# Mutating an antibody Fv against a Variovorax protein

The target was a carboxypeptidase regulatory-like domain-containing protein from Variovorax, possibly just one domain of it.

Target sequence: MSSVQAFIISKNLRRALLVCACAAGAFGAQAQSAMPQWKGEGAVRYVCGGIGSDESNAIRAAMKDHPLALLFARADGAYLADVQVDIKGADGAPSLTWRASGPVCLVDIPAGRYTISATTTGGDAKSQSVTVGGGSKTASFRF

Starting Fv: VH: EVQLQQSGPELVKPGASVKVSCKASGYTFTDLAMYWVKQNHGESLEWIAYIDLDLPRIFYNQKFQGKATVTLDKSSSTAFMHLNSLTSEDSAVYYCARYYGRATFWGQGTLVTVSA VL: QAVVTQESALTTSPGETVTLTCRSSTGIDPDISFVNWVQEKPDHLFSGLIGVDNKRNPGVPARFSGSLTGDKAVLTITGAQTEDEAIYFCALLDFFIWVFGGGTKLTVL

Predicted structure:
């Protein structure tokens, strides 16, 4: 079991990041990270993945620790990648759009009301309204 | 009708490798998505790997990483599973299986016997 | 990882209704987790019975039906026949991971 923890800096964050500079010299192994790198801007951060058993297990174990998870599947038993995600906040809550690289995204987003739109590469689109806060939420999109 | 036809049984020595094939017919090959499954000595089932052209990735059960390698030949509509460094614990029946139209379809199985 | 549990064996008679159950230790999310029922007959012959959203596979008799309630999936055989004697596996698909139950051996006497 690798306890390698990557200290990750997102280049476009305006808020302070907790990165220990003394860990920079520890890079040298080609160890495969089970958790993809977080992305985002401002008050919204996300990580998408769930491709392969390692990544699926890591993201699923982390779902309870994040306020929102997005899940993408077709009814024929396939899980979808490359879903276009649009989160639009109400009443001053933030908005962000991204393309999900895998069927699961974890989203760190402030408490608030949101409309989440998901569009597949084939053009199928669905929207859900969610209220974030008071625990972890999962928004599942079946196409 | 969806059909998955597997290669015949293999008898091999410890340390050898085998290549199991699974030929698909009865649907558009561009949607090839299938699982490889091991039926163990006690008849329990384990998934080994998944191949999906829409996610252009092959996913492995961590237990089988390094043991199994899955490849695809689109021109022949055939998927392959290569098992390396075989031991007696690898003796099993191996299946390809897939979803299509919300249903699952199974190959007939390939018996692999590893014997000194 | 989820553990999927099934009865090890059940016995029924022709014409009777029998139910087979399948439970997941982590529950079953009906929106993203897919339960399948697979029949194994002699010589390791596997056939899909019930697929996504409890849809019967093409050619499967109407006496086979599936349902899902909370953390329990159920296969019902209404009016069992002697040819239904087989091993029935429940398979849970959750984010590309197939977790199989141990199988239920159904005897029809």
């Amino acid at each position: 079991m690798s306890s390698v923890q990557a200290f990750i800096i997102s280049k476009n964050l305006r808020r302070a990041l907790l990165v220990c500079a003394c860990a920079a010299g520890a890079f040298g192994a080609q160890a495969q990270s089970a958790m993809p790198q977080w992305k985002g801007e401002g008050a919204v951060r996300y990580v998408c993945g769930g491709i392969g058993s390692d990544e699926s297990n890591a993201i699923r174990a982390a779902m309870k620790d994040h306020p929102l998870a997005l899940l993408f599947a077709r009814a024929d038993g396939a899980y979808l990648a490359d879903v276009q995600v649009d989160i639009k906040g109400a009443d001053g809550a933030p908005s962000l759009t991204w393309r999900a690289s895998g069927p699961v995204c974890l989203v760190d987003i402030p408490a608030g009301r949101y409309t989440i739109s998901a569009t597949t590469t084939g053009g199928d689109a669905k929207s859900q309204s969610v209220t974030v806060g008071g625990g972890s939420k999962t928004a599942s999109f079946r196409f | 009708e969806v059909q998955l036809q597997q290669s015949g049984p293999e008898l091999v020595k410890p340390g050898a490798s085998v290549k199991v094939s699974c030929k698909a017919s009865g649907y558009t090959f561009t949607d090839l998505a299938m699982y490889w499954v091991k039926q163990n000595h006690g008849e329990s089932l384990e998934w080994i790997a998944y191949i999906d052209l829409d996610l252009p990735r092959i996913f492995y059960n961590q237990k089988f990483q390094g043991k199994a390698t899955v490849t695809l030949d689109k021109s022949s509509s055939t998927a392959f599973m290569h098992l390396n460094s075989l031991t007696s614990e690898d003796s099993a029946v191996y299946y390809c299986a897939r979803y299509y139209g919300r249903a699952t379809f199974w190959g007939q199985g390939t018996l692999v016997t590893v014997s000194a | 990882q989820a553990v999927v549990t099934q009865e090890s064996a059940l016995t029924t008679s022709p014409g009777e209704t029998v139910t087979l159950t399948c439970r997941s230790s982590t529950g079953i999310d009906p929106d993203i987790s897919f339960v399948n029922w697979v029949q194994e007959k002699p010589d390791h012959l596997f056939s899909g019975l019930i697929g996504v959203d409890n849809k019967r596979n093409p050619g499967v008799p109407a006496r086979f039906s599936g349902s899902l309630t909370g953390d329990k999936a159920v296969l019902t055989i209404t009016g069992a026949q002697t040819e239904d004697e087989a091993i029935y596996f429940c398979a849970l698909l959750d984010f590309f991971i197939w977790v199989f139950g141990g199988g239920t051996k159904l005897t029809v006497l």

The site included target loops at Gly50–Gly52 and Ala75–Ala81, a helix carrying Arg60, and strand residues such as Leu71, Val104 and Arg142. Binder residues are marked VH or VL, and unmarked residues belong to the target. Numbering runs sequentially along each chain, rather than following an antibody scheme. Every structure and outcome here was computed, not measured.

## 1. VL Ile32 to Val

VL Ile32 rested against Leu71 and made a backbone hydrogen bond to Tyr79. Predicted affinity fell sharply after this mutation, and the starting design remained the baseline. The variant could not be placed reliably, which suggested that even one methylene's worth of reach mattered here.

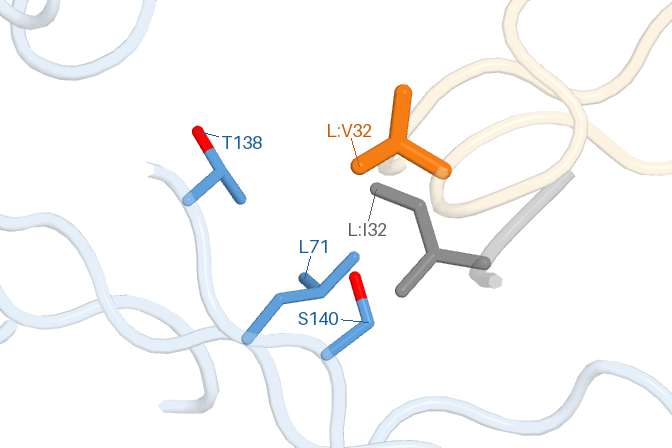
VL Ile32 to Val near Leu71, Thr138 and Ser140, with the old side chain gray, the new one orange and target residues blue. Dashes in these pictures mark polar contacts in a single prediction; only those that persist from model to model count as bonds in the text.

## 2. VL Val52 to Tyr and VL Leu93 to Gln

VL Val52 grazed Ala75–Gly77 and Arg142, while VL Leu93 leaned on Tyr79 and shared a backbone hydrogen bond with it. Think of this pair as a predicted upgrade to binding: both mutations entered the baseline.

VL Tyr52 lay against Asp76 and Gly77. VL Gln93 nestled against Gly77 and Tyr79, hydrogen bonding to the former's backbone and to the latter. An amide can satisfy polar loop atoms that leucine cannot, though this variant did not separate the two mutations. Elsewhere, VL Ile32 traded Leu71 for Thr138, and VL Ser33 gained a backbone bond to Arg142.

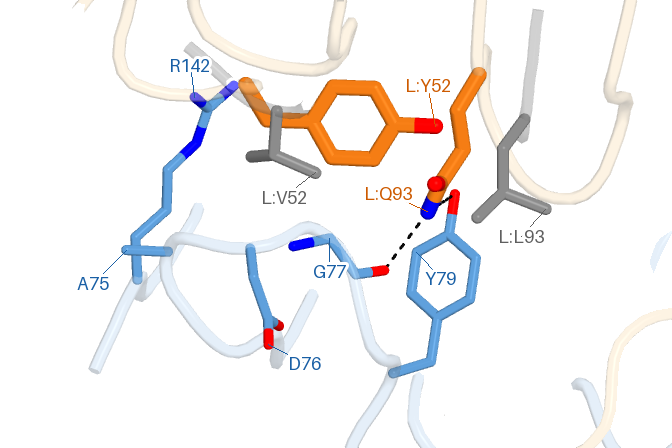
VL Val52 to Tyr and VL Leu93 to Gln beside Asp76, Gly77 and Tyr79.

## 3. VL Phe96 to Asn

VL Phe96, in CDR-L3, sat among Ser56, Tyr79, Pro103 and Val104, with a backbone hydrogen bond to Tyr79. In terms of predicted binding, Asn was a large step backward and was dropped. No dependable binding mode emerged. A small polar amide was probably a poor substitute for a ring in this mostly hydrophobic patch.

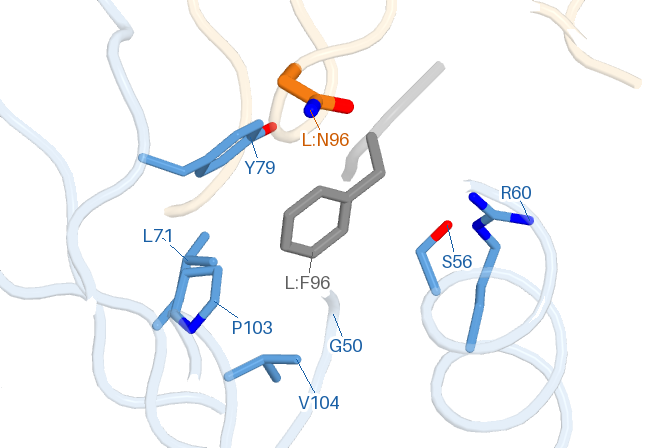
VL Phe96 to Asn, overlaid on the earlier pose, among Ser56, Tyr79, Pro103 and Val104.

## 4. VL Ser33 to Pro

VL Ser33, in CDR-L1, made a backbone hydrogen bond to Arg142. The variant was predicted to bind far less strongly than the baseline and was discarded. Its placement was uncertain, but proline lacks a backbone NH and restricts loop geometry, so it may have disrupted the pairing with the target strand.

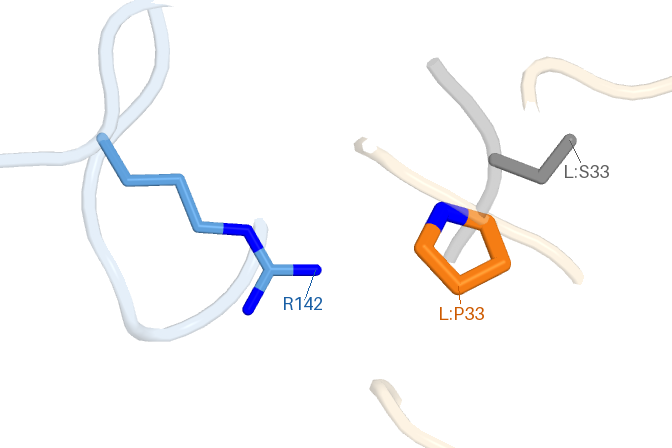
VL Ser33 to Pro next to Arg142.

## 5. VH Tyr99 to Lys

VH Tyr99, in CDR-H3, only brushed Asp76. Versus the baseline, the Lys variant was modelled as a much weaker binder and was not kept. It had no trustworthy pose, and such a faint original contact did not explain the loss.

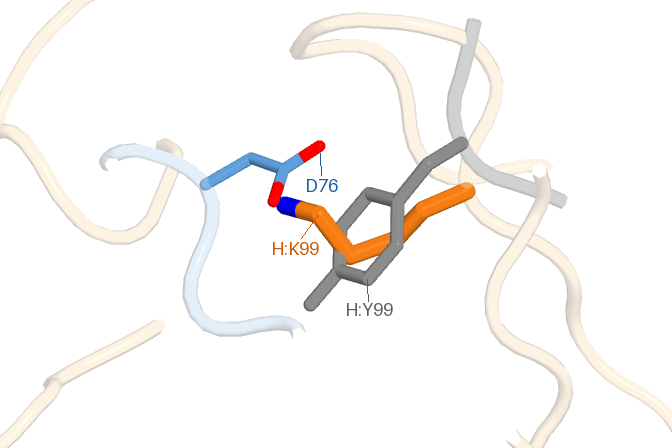
VH Tyr99 to Lys next to Asp76.

## 6. VL Gln93 to Leu

VL Gln93 hydrogen bonded to Tyr79 and the Gly77 backbone. Computed affinity was greatly reduced by the reversion, so Gln stayed. No convincing complex formed, plausibly because leucine could not supply those side-chain bonds. The starting design had accommodated Leu alongside VL Val52, so context apparently mattered, but VL Tyr52 alone did not deliver the earlier gain.

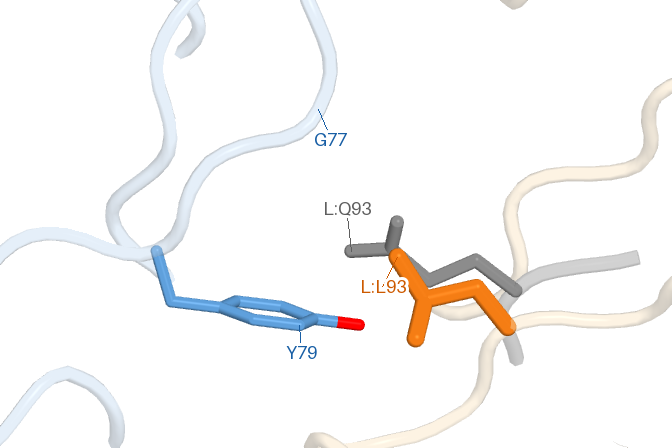
VL Gln93 to Leu beside Gly77 and Tyr79.

## 7. VL Ile32 to Asn and VL Phe96 to Trp

VL Ile32 touched Thr138, and VL Phe96 occupied the patch around Tyr79 and Pro103. The pair amounted to a severe downgrade in predicted binding, and neither was retained. The Fv found no reliable orientation. Lost hydrophobicity at VL 32, excess bulk at VL 96, or both could have been responsible.

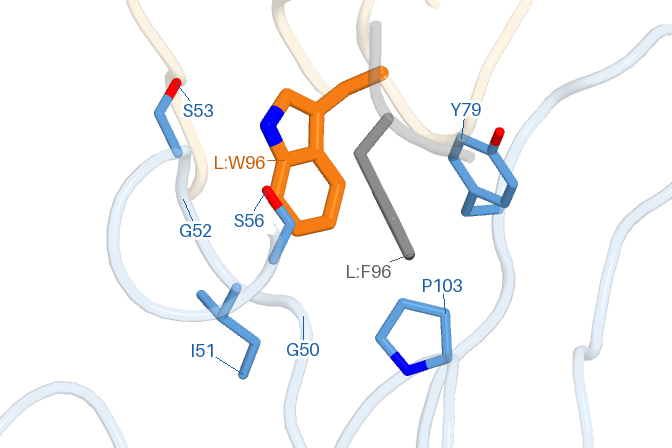
VL Phe96 to Trp, overlaid on the earlier pose, near Gly50–Ser53, Tyr79 and Pro103.

## 8. VH Asp52 to Asn

VH Asp52, in CDR-H2, made only glancing contact with Ala78 and Tyr79. For modelled binding, Asn was an improvement and became part of the baseline.

VH Asn52 hydrogen bonded to the Tyr79 backbone, VH Tyr50 now did likewise, and VH Pro56 met Ile51. The likely reason was that Asn kept the same shape while adding a hydrogen-bond donor and removing a charge that is costly to bury.

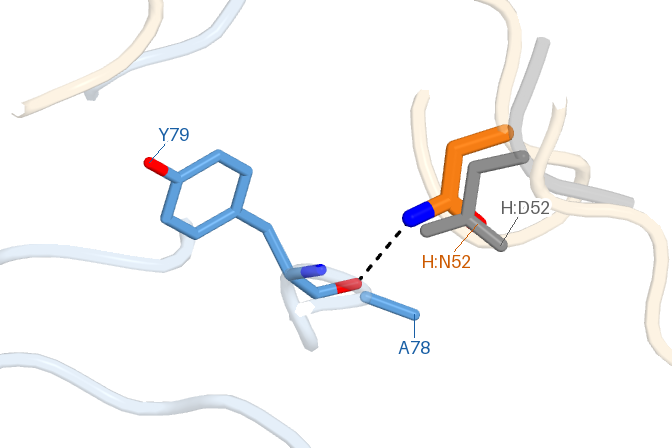
VH Asp52 to Asn beside Ala78 and Tyr79.

## 9. VH Asn52 to Val and VL Asp31 to Thr

VH Asn52 bonded to the Tyr79 backbone, and VL Asp31 had a backbone hydrogen bond to Ser140. This variant was expected to bind less strongly than the baseline and was set aside.

Both new residues merely skimmed the target. The pose shifted, with VH Arg57 leaving Ile51 for a salt bridge to Asp82. Valine's inability to replace the amide bond may have contributed, but the VL mutation could also have mattered.

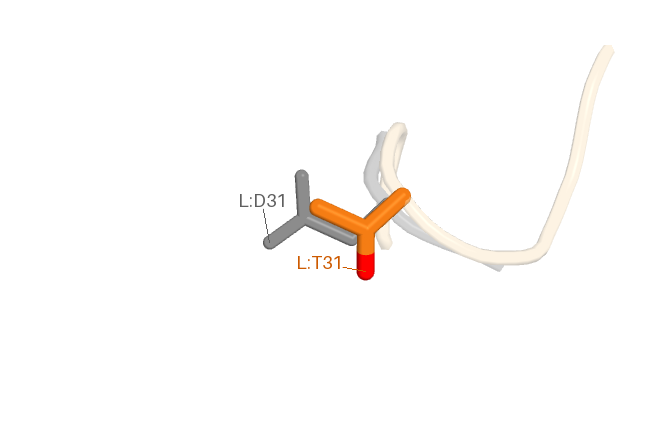
VL Asp31 to Thr, with the old binder overlaid on the new pose and no target residue close enough to draw.

## 10. VH Tyr99 to Pro

VH Tyr99 still only grazed Asp76. Versus the baseline, the Pro variant was predicted to be about an equally good binder, and Tyr stayed. Proline made no consistent target contact, and VH Tyr50 lost its hold on Tyr79. The ring at VH 99 thus seemed dispensable, hinting that the earlier loss arose from something about lysine, perhaps its charge.

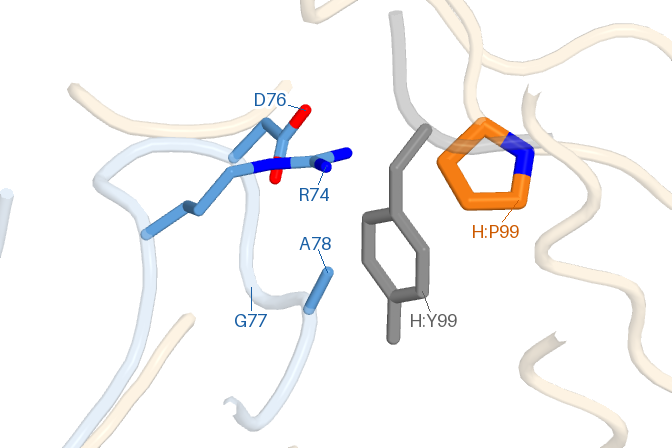
VH Tyr99 to Pro near Arg74 and Asp76–Ala78.

## 11. VH Tyr99 to Leu and VL Phe96 to Asn

VH Tyr99 lay at the fringe by Asp76, whereas VL Phe96 pressed against Tyr79, Pro103 and Val104. Predicted affinity dropped steeply, leaving the baseline unchanged. No credible pose was found. VL Asn96 had been damaging alone and could account for this, so little was learned about VH Leu99.

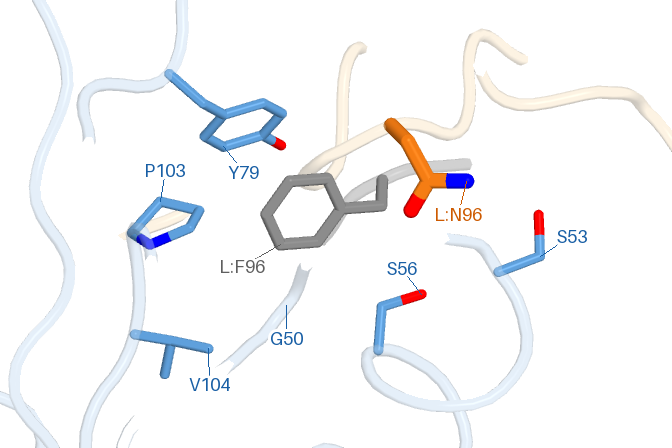
VL Phe96 to Asn, overlaid on the earlier pose, near Ser56, Tyr79, Pro103 and Val104.

## 12. VH Asp31 to Leu

VH Asp31, in CDR-H1, had a marginal contact with Arg74. Think of Leu as an upgrade to computed binding: it was carried forward. It made no persistent target contact, however, so the contacts did not explain the gain.

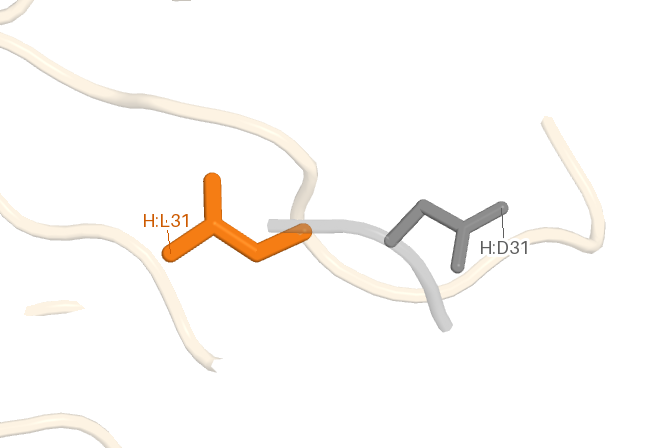
VH Asp31 to Leu, with the old binder overlaid on the new pose and no target residue within drawing range.

## 13. VL Gln93 to Phe

VL Gln93 touched and hydrogen bonded to both Gly77 and Tyr79. In terms of predicted binding, Phe was a major step backward and was rejected. The complex could not be modelled with confidence. As with Leu, a nonpolar side chain probably left the loop's polar groups unsatisfied, and the ring may have added crowding.

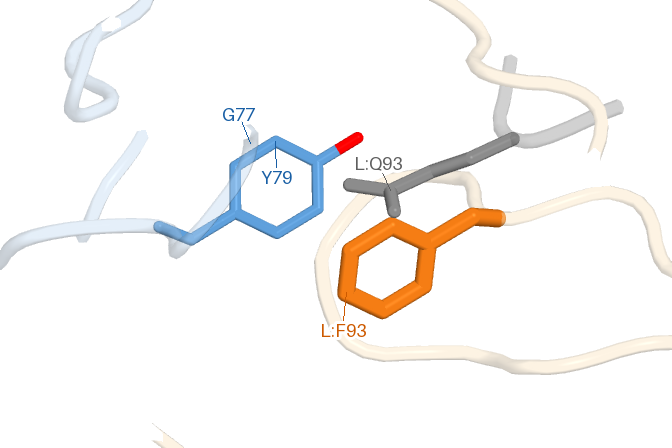
VL Gln93 to Phe beside Gly77 and Tyr79.

## 14. VL Asp31 to Phe and VL Tyr52 to Val

VL Asp31 made backbone hydrogen bonds to Ser140 and Arg142, and VL Tyr52 covered Asp76 and Gly77. The variant was predicted to bind less strongly than the baseline, so neither mutation was kept.

In a shifted pose, VL Phe31 made only light contacts, VL Val52 reached just Gly77, and VH Pro56 and VH Arg57 left Ile51. Either the lost strand bonds or the reduced loop coverage could have caused the decline.

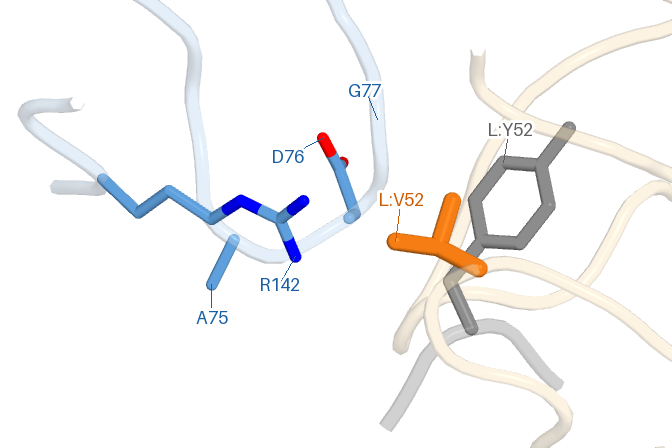
VL Tyr52 to Val near Ala75–Gly77 and Arg142.

## 15. VL Asp31 to Phe and VL Phe96 to Asn

VL Asp31 bonded to Ser140 and Arg142, while VL Phe96 contacted Ser56, Leu71, Tyr79, Pro103 and Val104. Versus the baseline, this variant was the weaker predicted binder and was not adopted.

The pose moved. VL Phe31 settled against Met63, Ala69–Leu71 and Thr138, and VL Asn96 hydrogen bonded to the Gly50 and Ile51 backbones. The new ring may have partly replaced the lost hydrophobic anchor.

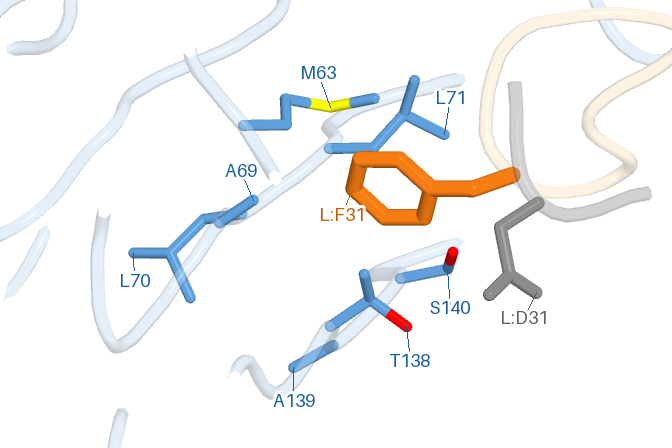
VL Asp31 to Phe, with the old binder overlaid on the new pose, near Met63, Ala69–Leu71 and Thr138.

## 16. VL Phe96 to Asn

VL Phe96 occupied the same patch around Leu71, Tyr79 and Val104. Predicted affinity was greatly reduced by this single mutation, and Phe stayed. No reliable pose remained, supporting the idea that VL Phe31 had cushioned the loss in the previous variant.

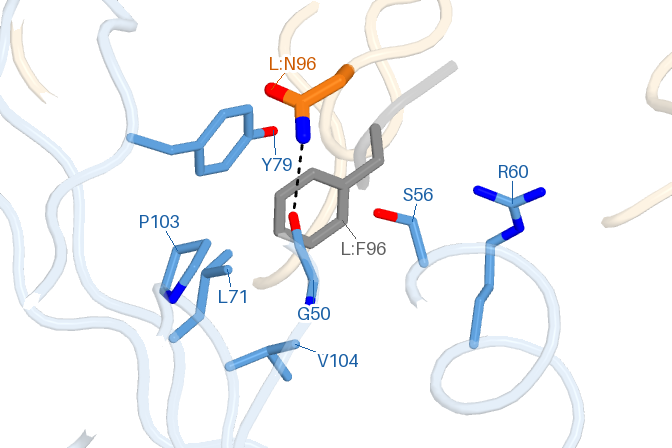
VL Phe96 to Asn among Leu71, Tyr79, Pro103 and Val104.

## The resulting design and the target's preferences

Variant 12 was the best overall, combining VH Leu31, VH Asn52, VL Tyr52 and VL Gln93. It was predicted to bind far better than the start, with moderate confidence in its interface.

Final Fv: VH: EVQLQQSGPELVKPGASVKVSCKASGYTFTLLAMYWVKQNHGESLEWIAYINLDLPRIFYNQKFQGKATVTLDKSSSTAFMHLNSLTSEDSAVYYCARYYGRATFWGQGTLVTVSA VL: QAVVTQESALTTSPGETVTLTCRSSTGIDPDISFVNWVQEKPDHLFSGLIGYDNKRNPGVPARFSGSLTGDKAVLTITGAQTEDEAIYFCALQDFFIWVFGGGTKLTVL

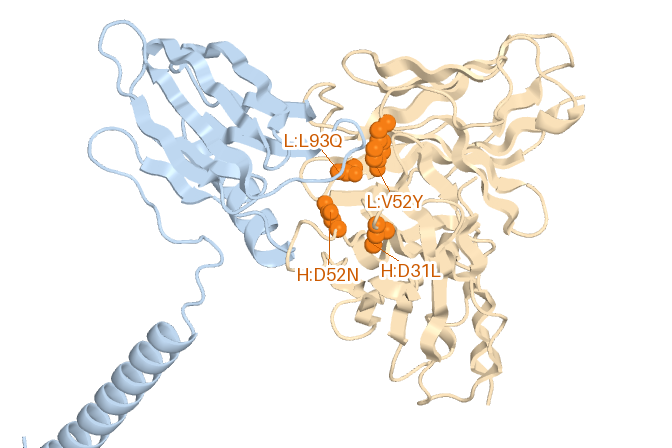
The final complex, with the target pale blue, the binder pale orange and mutated side chains as orange spheres.

The predictions favored an aromatic CDR-L3 core, with VL Phe96 against Tyr79, Pro103 and Val104, and VL Phe95, which was never mutated, against the helix and Leu71. At the Gly77–Tyr79 loop they favored neutral amides able to bond to the target backbone, namely VL Gln93 and VH Asn52. VL Tyr52 covered the same loop, though its own benefit was never isolated. The preferred CDR-L1 retained VL Ile32 and its backbone bonds to Ser140 and Arg142, while Leu beat Asp at VH 31 for unclear reasons.

The predictions argued against Asn at VL 96, nonpolar replacements for VL Gln93, shortening VL Ile32, proline at VL 33 and lysine at VH 99.